Side-chain changes in a minibinder against ribosomal protein uL23c

The binder covered a surface of the large ribosomal subunit protein uL23c where a short helix, bearing both charged and nonpolar side chains, lay beside a largely hydrophobic patch of strands and loops. All structures and effects on binding described here were predicted computationally, and none was measured.

Target sequence: MRLDQIKKLVVTEKSVRLFENQQYVFDVDPSLNKTEIRNFVEKHFKVNVTSVNTHRLPSKRTKGRTKATKRAIVTLAPGNSLSILGEQGLETQSNQ

Starting binder sequence: SEEYYLRMLEELLREVEEMLADEGKSSRRKRRFARRMRRIIIKVIREIRNGKLSEAAIELKFMFIYKAVKLLQQ

The two are predicted to dock like this:
């Protein structure tokens, strides 16, 4: 059940703009809360998550809530978490 | 391995650049999307080469980029 709860990574022209800001959009099972989404993304993708924002997408209610989808915008920590002194700072920390 | 992802990203970059060269066939919106993808791919390649990304971050970024380029090619 847990592995099926992330339905897809959303890739659209709009989500590409979010990608440039370290933000990734997922469609998930609406039963998941922010904490569960964070834990799954961190474990599955082995990344650090700084925030999770969610909202429900409009859906038909023909069969109750089974067609609903929750959209999560997950913000990741930047790839460089180290203090950097311009371009020269890389050499001090990473030349080892 | 980082070498595998770099090779695949460079191939995706070439595909995007080919689309941009075919300017008369794509809408302005599609060309803008392709230009953004080119910028993103170049940045990620640079980050990998500079050792700034963990393997997991590389995998996630690659998966996103791959899907985005396939969407662009539709």
């Amino acid at each position: 059940m847990r592995l099926d709860q992330i339905k897809k990574l959303v890739v659209t022209e709009k989500s590409v703009r979010l990608f440039e800001n370290q933000q990734y959009v997922f469609d998930v099972d609406p039963s998941l809360n922010k904490t569960e989404i964070r834990n799954f993304v961190e474990k599955h993708f082995k990344v650090n998550v700084t925030s999770v924002n969610t909202h429900r997408l409009p859906s038909k209610r023909t069969k109750g809530r089974t067609k609903a989808t929750k959209r999560a915008i997950v913000t990741l920590a930047p790839g460089n978490s180290l203090s950097i002194l311009g371009e020269q700072g890389l050499e001090t920390q990473s030349n080892q | 391995s980082e070498e595998y992802y770099l090779r695949m990203l460079e191939e995706l970059l070439r595909e995007v650049e080919e689309m941009l060269a075919d300017e008369g066939k794509s809408s302005r919106r599609k060309r803008r999307f392709a230009r953004r993808m080119r910028r993103i791919i170049i940045k990620v390649i640079r980050e990998i080469r500079n050792g700034k990304l963990s393997e997991a971050a590389i995998e996630l970024k690659f998966m996103f980029i791959y899907k985005a380029v396939k969407l662009l090619q539709q």

The second helix of the 74-residue binder ran along target Glu13, Val16, Arg17, Phe19 and Glu20, while its third helix covered target Leu9, Val11, Thr12, Tyr24, Phe45 and Lys46 and shared Val16 and Phe19. Each design was made by changing the running best, initially the starting binder, and was compared with it.

1. I40F caused a large decrease in predicted affinity. Ile40, in the binder's second helix, had packed against target Phe19 and Glu20, and the variant could not be placed reliably on the target. A rigid aromatic ring may have been too bulky for this space.

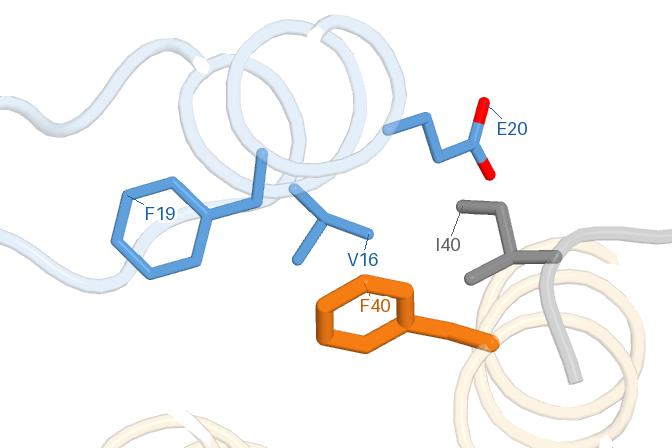
I40F beside target Val16, Phe19 and Glu20, with the old side chain gray, the new one orange and target residues blue. The close-ups each come from a single predicted structure, whose polar contacts are dashed; the text goes by what most predictions agree on, which may be fewer bonds.

2. With F33H+R36E+I40W+F64Y, predicted affinity fell sharply and the binding arrangement became uncertain. Binder Arg36 had formed a salt bridge with target Glu20, which a glutamate would be expected to repel, and binder Phe64 had lain among target Leu9, Val11, Val16 and Phe19. Tryptophan at position 40 may have repeated the crowding suspected in design 1, but the four effects could not be separated.

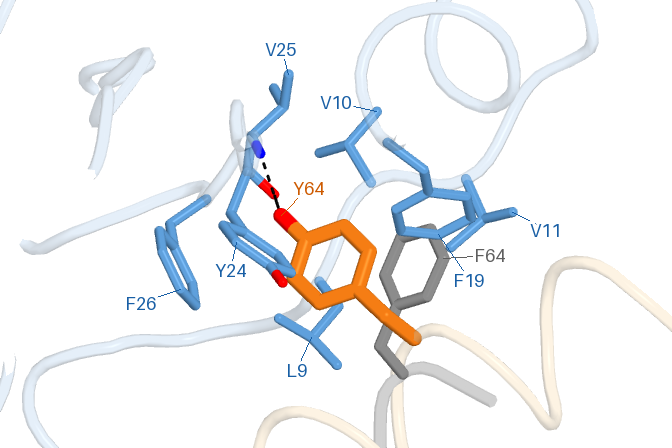
F64Y with target Leu9, Val11, Phe19 and Tyr24.

3. I65L left predicted affinity essentially unchanged. In the binder's third helix, leucine packed against target Phe19, which isoleucine had only grazed, and binder Val44 also reached that ring. These added contacts brought no evident benefit, and the change was not kept.

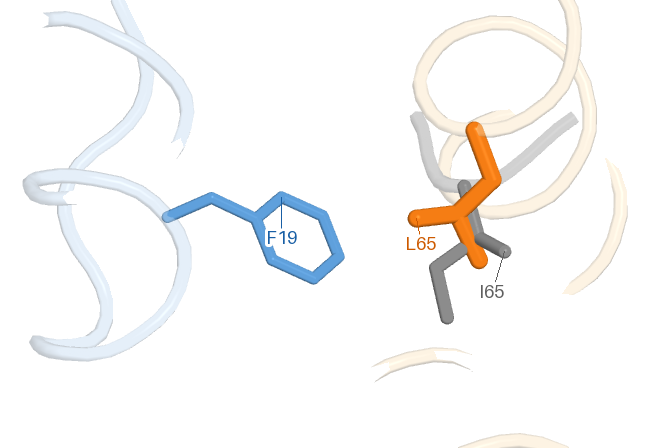
I65L next to target Phe19.

4. Predicted affinity increased with A56P, which became the running best. Near the start of the binder's third helix, alanine had touched target Phe45 and Lys46, whereas proline packed only on Phe45. The contacts did not explain the gain, although proline often suits the first turn of a helix and may have steadied it.

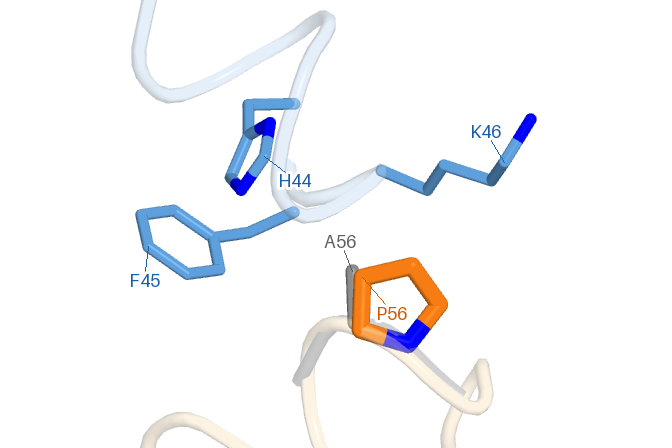
A56P near target His44, Phe45 and Lys46, with the old binder laid onto the new pose.

5. F33Q decreased predicted affinity. Glutamine in the binder's second helix still touched target Glu13 and Val16, as phenylalanine had. A flexible polar side chain probably covered the valine less effectively than the phenyl ring.

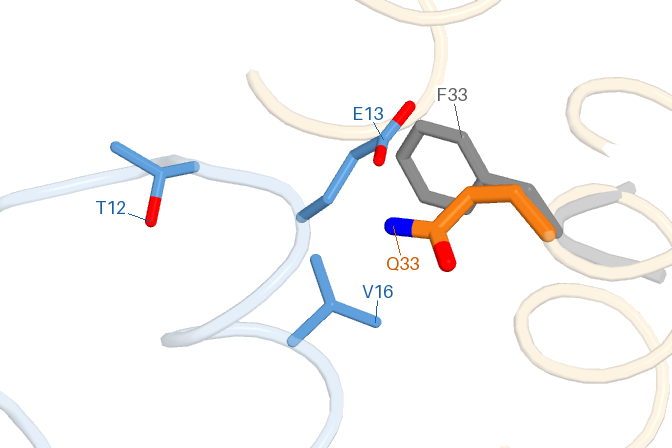
F33Q with target Thr12, Glu13 and Val16.

6. K61E also lowered predicted affinity. Lys61, in the binder's third helix, had packed on target Phe19 and hydrogen-bonded to Tyr24. Glutamate preserved both interactions and added packing on Tyr24, so lost contacts were not the explanation. Negative charge may have been less welcome beside these aromatic rings.

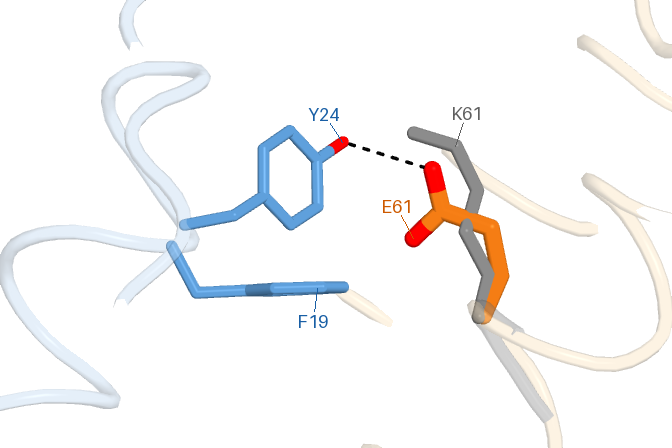
K61E beside target Phe19 and Tyr24, with the old binder laid onto the new pose.

7. A large drop in predicted affinity followed F33L+A57D+K67R+L71F. Binder Leu33 retained the old contacts, but Asp57 brought a charge near the hydrophobic patch, Arg67 only skimmed target Val11, and Phe71 shifted from target Thr12 to Val11. The salt bridge to target Glu13 passed from binder Arg29 to Arg32. Binder Ser54 lost its hydrogen bond to the backbone of target Phe45, and binder Phe64 left Val11, suggesting a disturbance across the whole interface.

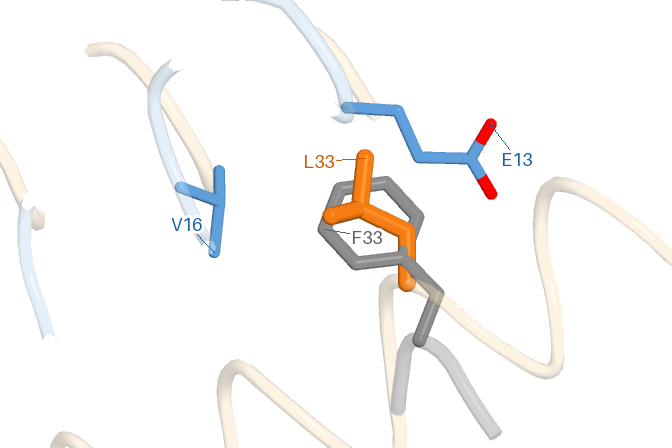
F33L against target Glu13 and Val16.

8. R29G+R36S+S54A+K67R reduced predicted affinity. The binder lost the salt bridges from Arg29 to target Glu13 and from Arg36 to target Glu20, along with the hydrogen bond from Ser54 to the target backbone. Position 67 stayed on target Val11. The missing polar interactions plausibly accounted for the decrease, though their shares were unknown.

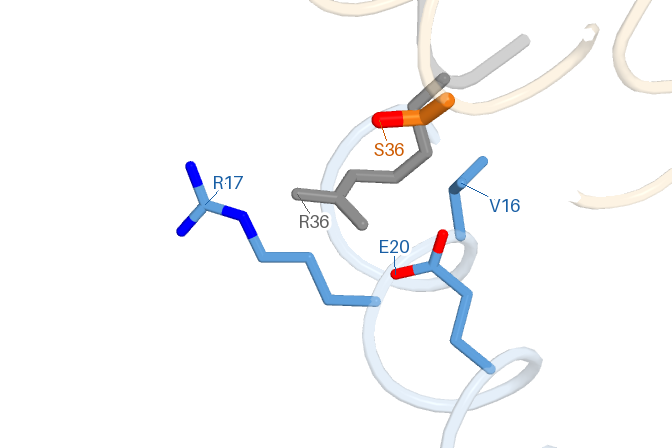
R36S facing target Val16, Arg17 and Glu20.

9. For S54A+L60V+F64Y+A68L, predicted affinity was much lower and no dependable pose emerged. Binder Leu60 had packed among target Leu9, Tyr24, Phe26 and Phe45, which a shorter valine might not reach. Tyrosine added a hydroxyl at the enclosed position 64, and leucine added bulk where binder Ala68 had just brushed target Val11 and Val16. Any of these could have contributed.

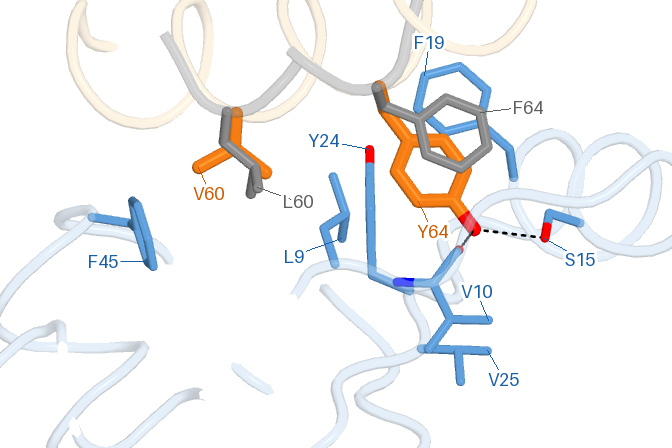
F64Y and L60V among target Leu9, Phe19, Tyr24 and Phe45.

10. K43W made no appreciable difference to predicted affinity and was not retained. Both side chains, in the binder's second helix, made only glancing contact with target Gln22. At this edge of the interface, a large ring apparently found little to bury.

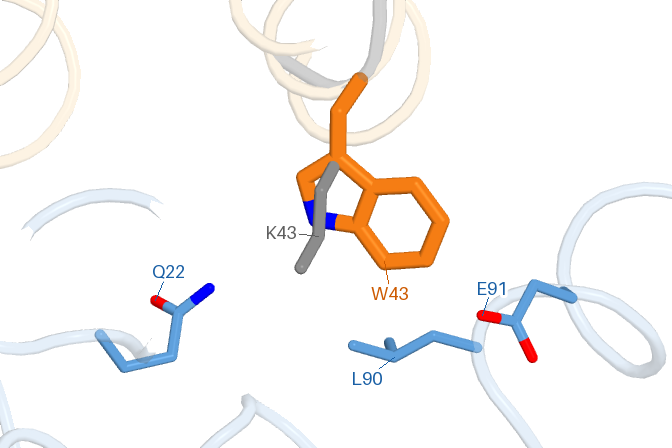
K43W near target Gln22, Leu90 and Glu91, with the old binder laid onto the new pose.

11. Predicted affinity decreased steeply with M37R+R39Y+K67I+A68V, and the pose was no longer reliable. Binder Met37 had packed on target Val16, Arg39 had paired with target Glu20, and Lys67 had rested on target Val11. Placing a charge against the valine, removing a salt bridge and enlarging binder Ala68 were all possible causes.

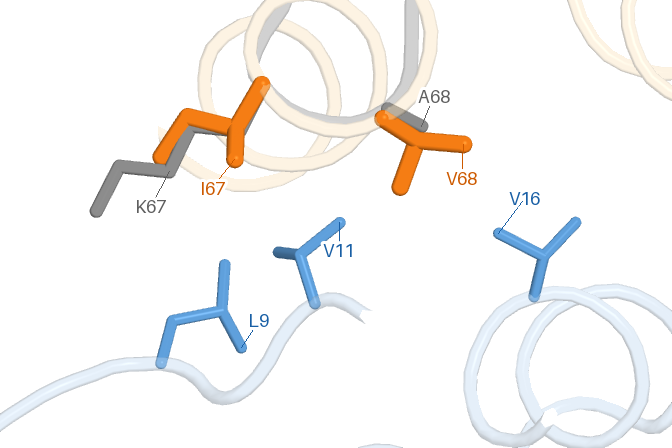
K67I and A68V near target Leu9, Val11 and Val16, with the variant laid onto the earlier design's pose.

12. R36V alone decreased predicted affinity. Binder Arg36 had stretched across target Val16, Arg17 and Glu20, forming a salt bridge with the last, whereas valine scarcely reached Val16 and Glu20. The arginine's length and charge pairing seemed to outweigh any repulsion from target Arg17, consistent with design 8.

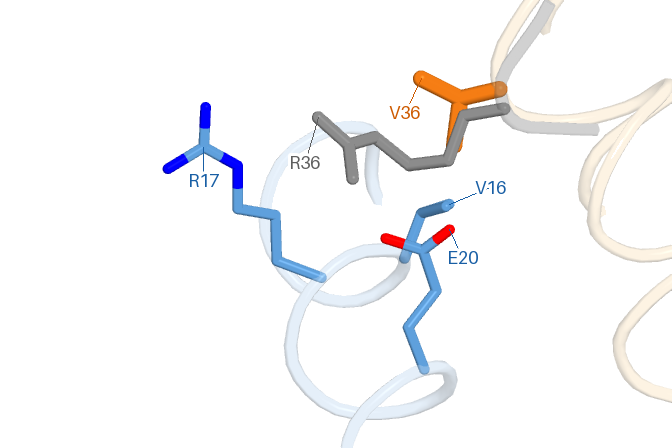
R36V opposite target Val16, Arg17 and Glu20.

13. F33W weakened predicted affinity. Tryptophan still packed on target Glu13 and Val16, but binder Leu71 lost contact with target Thr12, perhaps because the larger ring shifted the binder. Together with design 5, this suggested that phenylalanine offered a suitable combination of size and hydrophobicity.

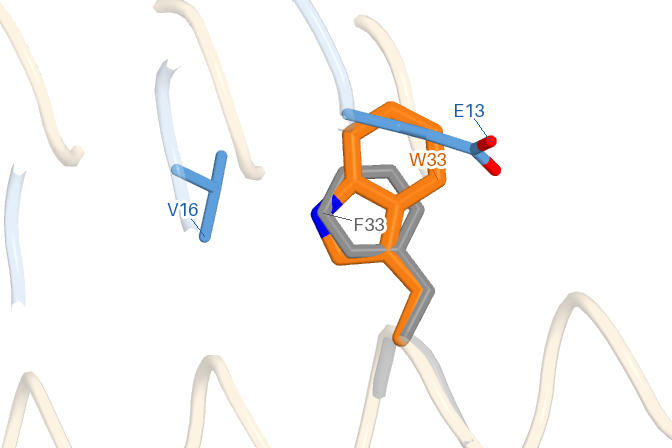
F33W beside target Glu13 and Val16, with the old binder laid onto the new pose.

14. A57M raised predicted affinity and joined A56P in the running best. Alanine in the binder's third helix had hardly reached target Phe45 and Val47, while methionine packed against target Tyr24, Phe45 and Leu76. Binder Pro56 also met target His44, although binder Lys61 lost its hydrogen bond to Tyr24. The long, flexible side chain probably filled unused hydrophobic space.

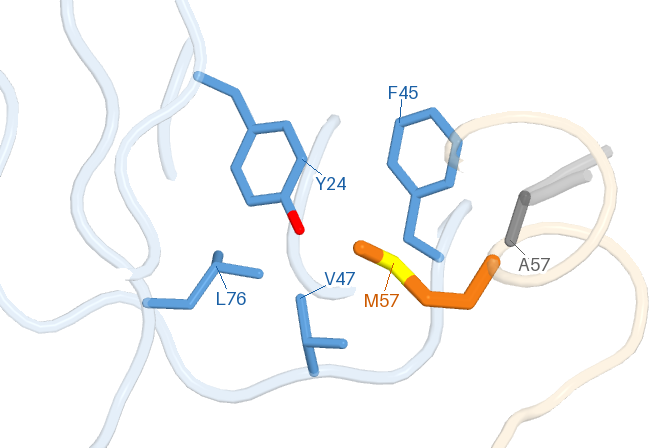
A57M among target Tyr24, Phe45, Val47 and Leu76.

15. Predicted affinity increased with S54N+E59A+M63E+K67Q, and all four changes were carried forward. In the binder's loop, Asn54 kept the hydrogen bond to the backbone of target Phe45. Binder Glu63 packed on target Leu9, where methionine had by then no steady contact, Gln67 remained on target Val11, and position 59 stayed clear of the target. Binder Met57 traded target Tyr24 for Val47, and Pro56 left target His44. No single change could be credited.

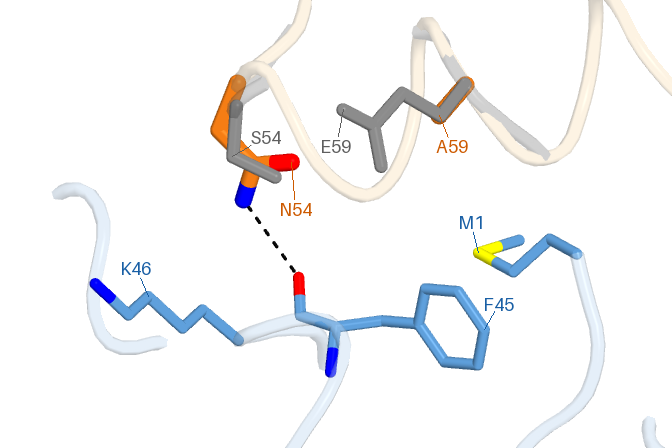
S54N and E59A with target Met1, Phe45 and Lys46.

16. After K25E+I42R+F64H+Y66R, predicted affinity was about the same, so the running best stood. Binder positions 25, 42 and 66 had no lasting target contact before or after. Binder His64 kept the phenylalanine's packing partners and added a hydrogen bond to target Ser15, which may have offset the cost of burying a more polar ring.

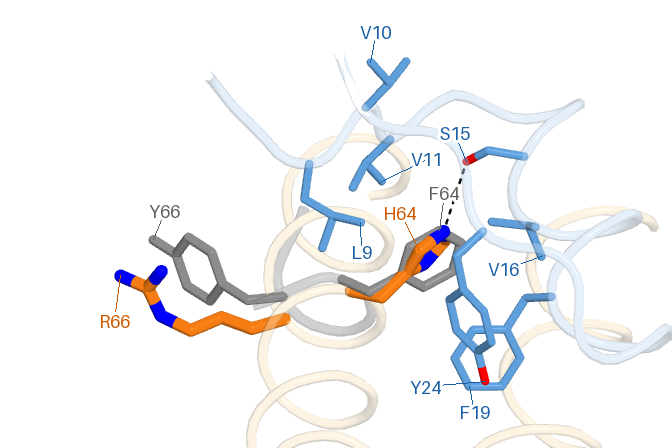
F64H and Y66R with target Leu9, Val11, Ser15, Val16 and Phe19.

17. R29F+F33Y+R36I+A68L greatly decreased predicted affinity and left the binder's placement in doubt. The changes removed the arginines that had paired with target Glu13 and Glu20 and altered the ring covering target Val16. As in designs 9 and 11, enlarging binder Ala68 coincided with an uncertain pose, but that change was never tested alone.

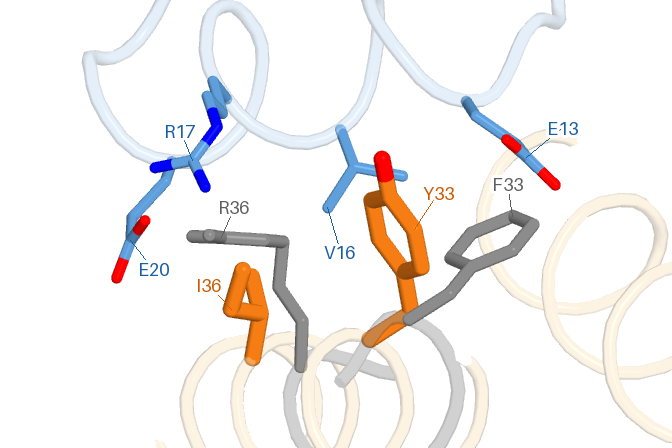
R36I and F33Y with target Glu13, Val16, Arg17 and Glu20.

18. Predicted affinity declined with L71S. Leucine near the end of the binder's third helix had packed on target Thr12, and serine made no stable contact. New packing between binder Arg29 and target Glu13 apparently did not compensate for the lost nonpolar cover.

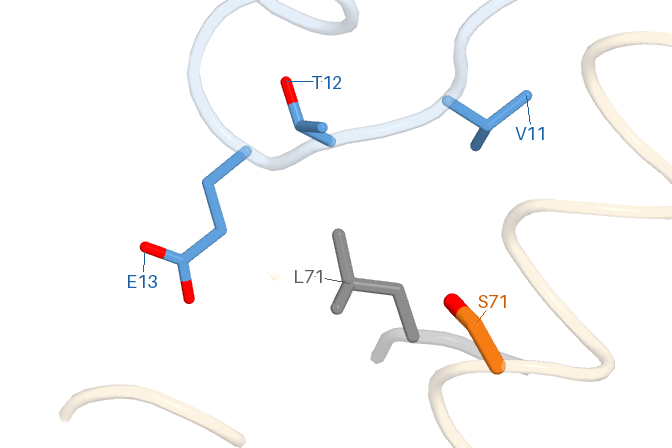
L71S near target Val11, Thr12 and Glu13.

19. I42R+P56E+I58R+Q67R held predicted affinity roughly level and was not adopted. Binder Glu56 kept contact with target Phe45 and formed a salt bridge with target Lys46, while binder Arg67 stayed on target Val11 and hydrogen-bonded to the backbone of Leu9. Positions 42 and 58 remained off the interface. The new bonds may merely have balanced the loss of proline.

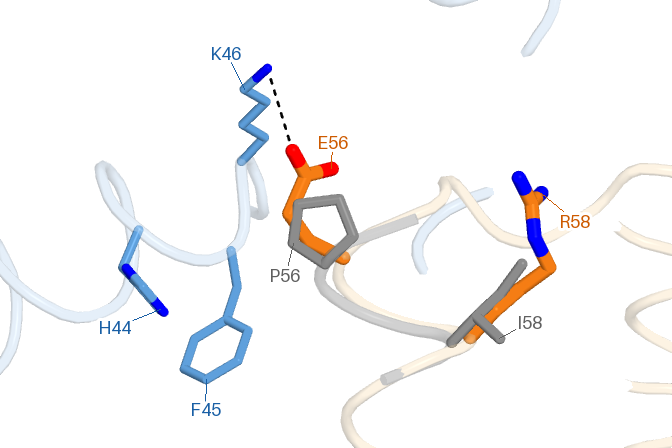
P56E and I58R with target His44, Phe45 and Lys46.

Design 15 was the best overall, carrying S54N+A56P+A57M+E59A+M63E+K67Q. Its modelled interface was well defined, and its predicted affinity was far higher than that of the starting binder.

Final binder sequence: SEEYYLRMLEELLREVEEMLADEGKSSRRKRRFARRMRRIIIKVIREIRNGKLNEPMIALKFEFIYQAVKLLQQ

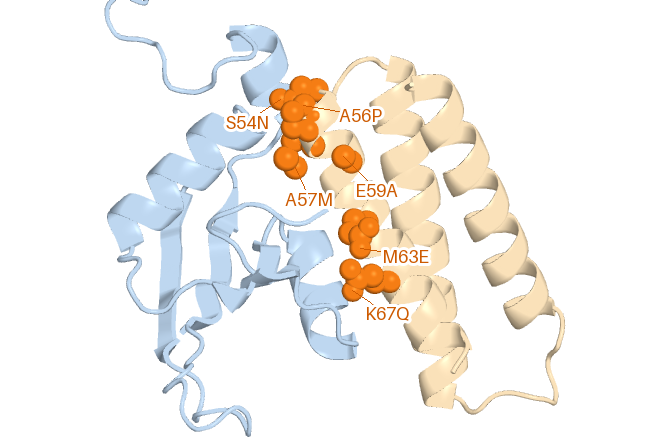
The final complex, with the target pale blue, the binder pale orange and side chains that differ from the start as orange spheres.

Along the target helix, the predictions favored binder arginines at 29, 36 and 39 to pair with target Glu13 and Glu20, with the clearest evidence for Arg36. Between them, binder Phe33, Met37 and Ile40 supplied nonpolar cover for target Val16 and Phe19. Over the hydrophobic patch, they favored Met57 reaching target Phe45, Val47 and Leu76, flanked by binder Pro56 and Leu60. Position 64 suited phenylalanine or possibly histidine, Leu71 covered target Thr12, and position 54 carried a hydrogen-bond donor for the target backbone.

The predictions argued against aromatic bulk at binder position 40, glutamine or tryptophan at 33, glutamate at 61, and short side chains at 36 or 71. Tyrosine at 64 and larger residues at 68 were also suspect, although they appeared only in combinations.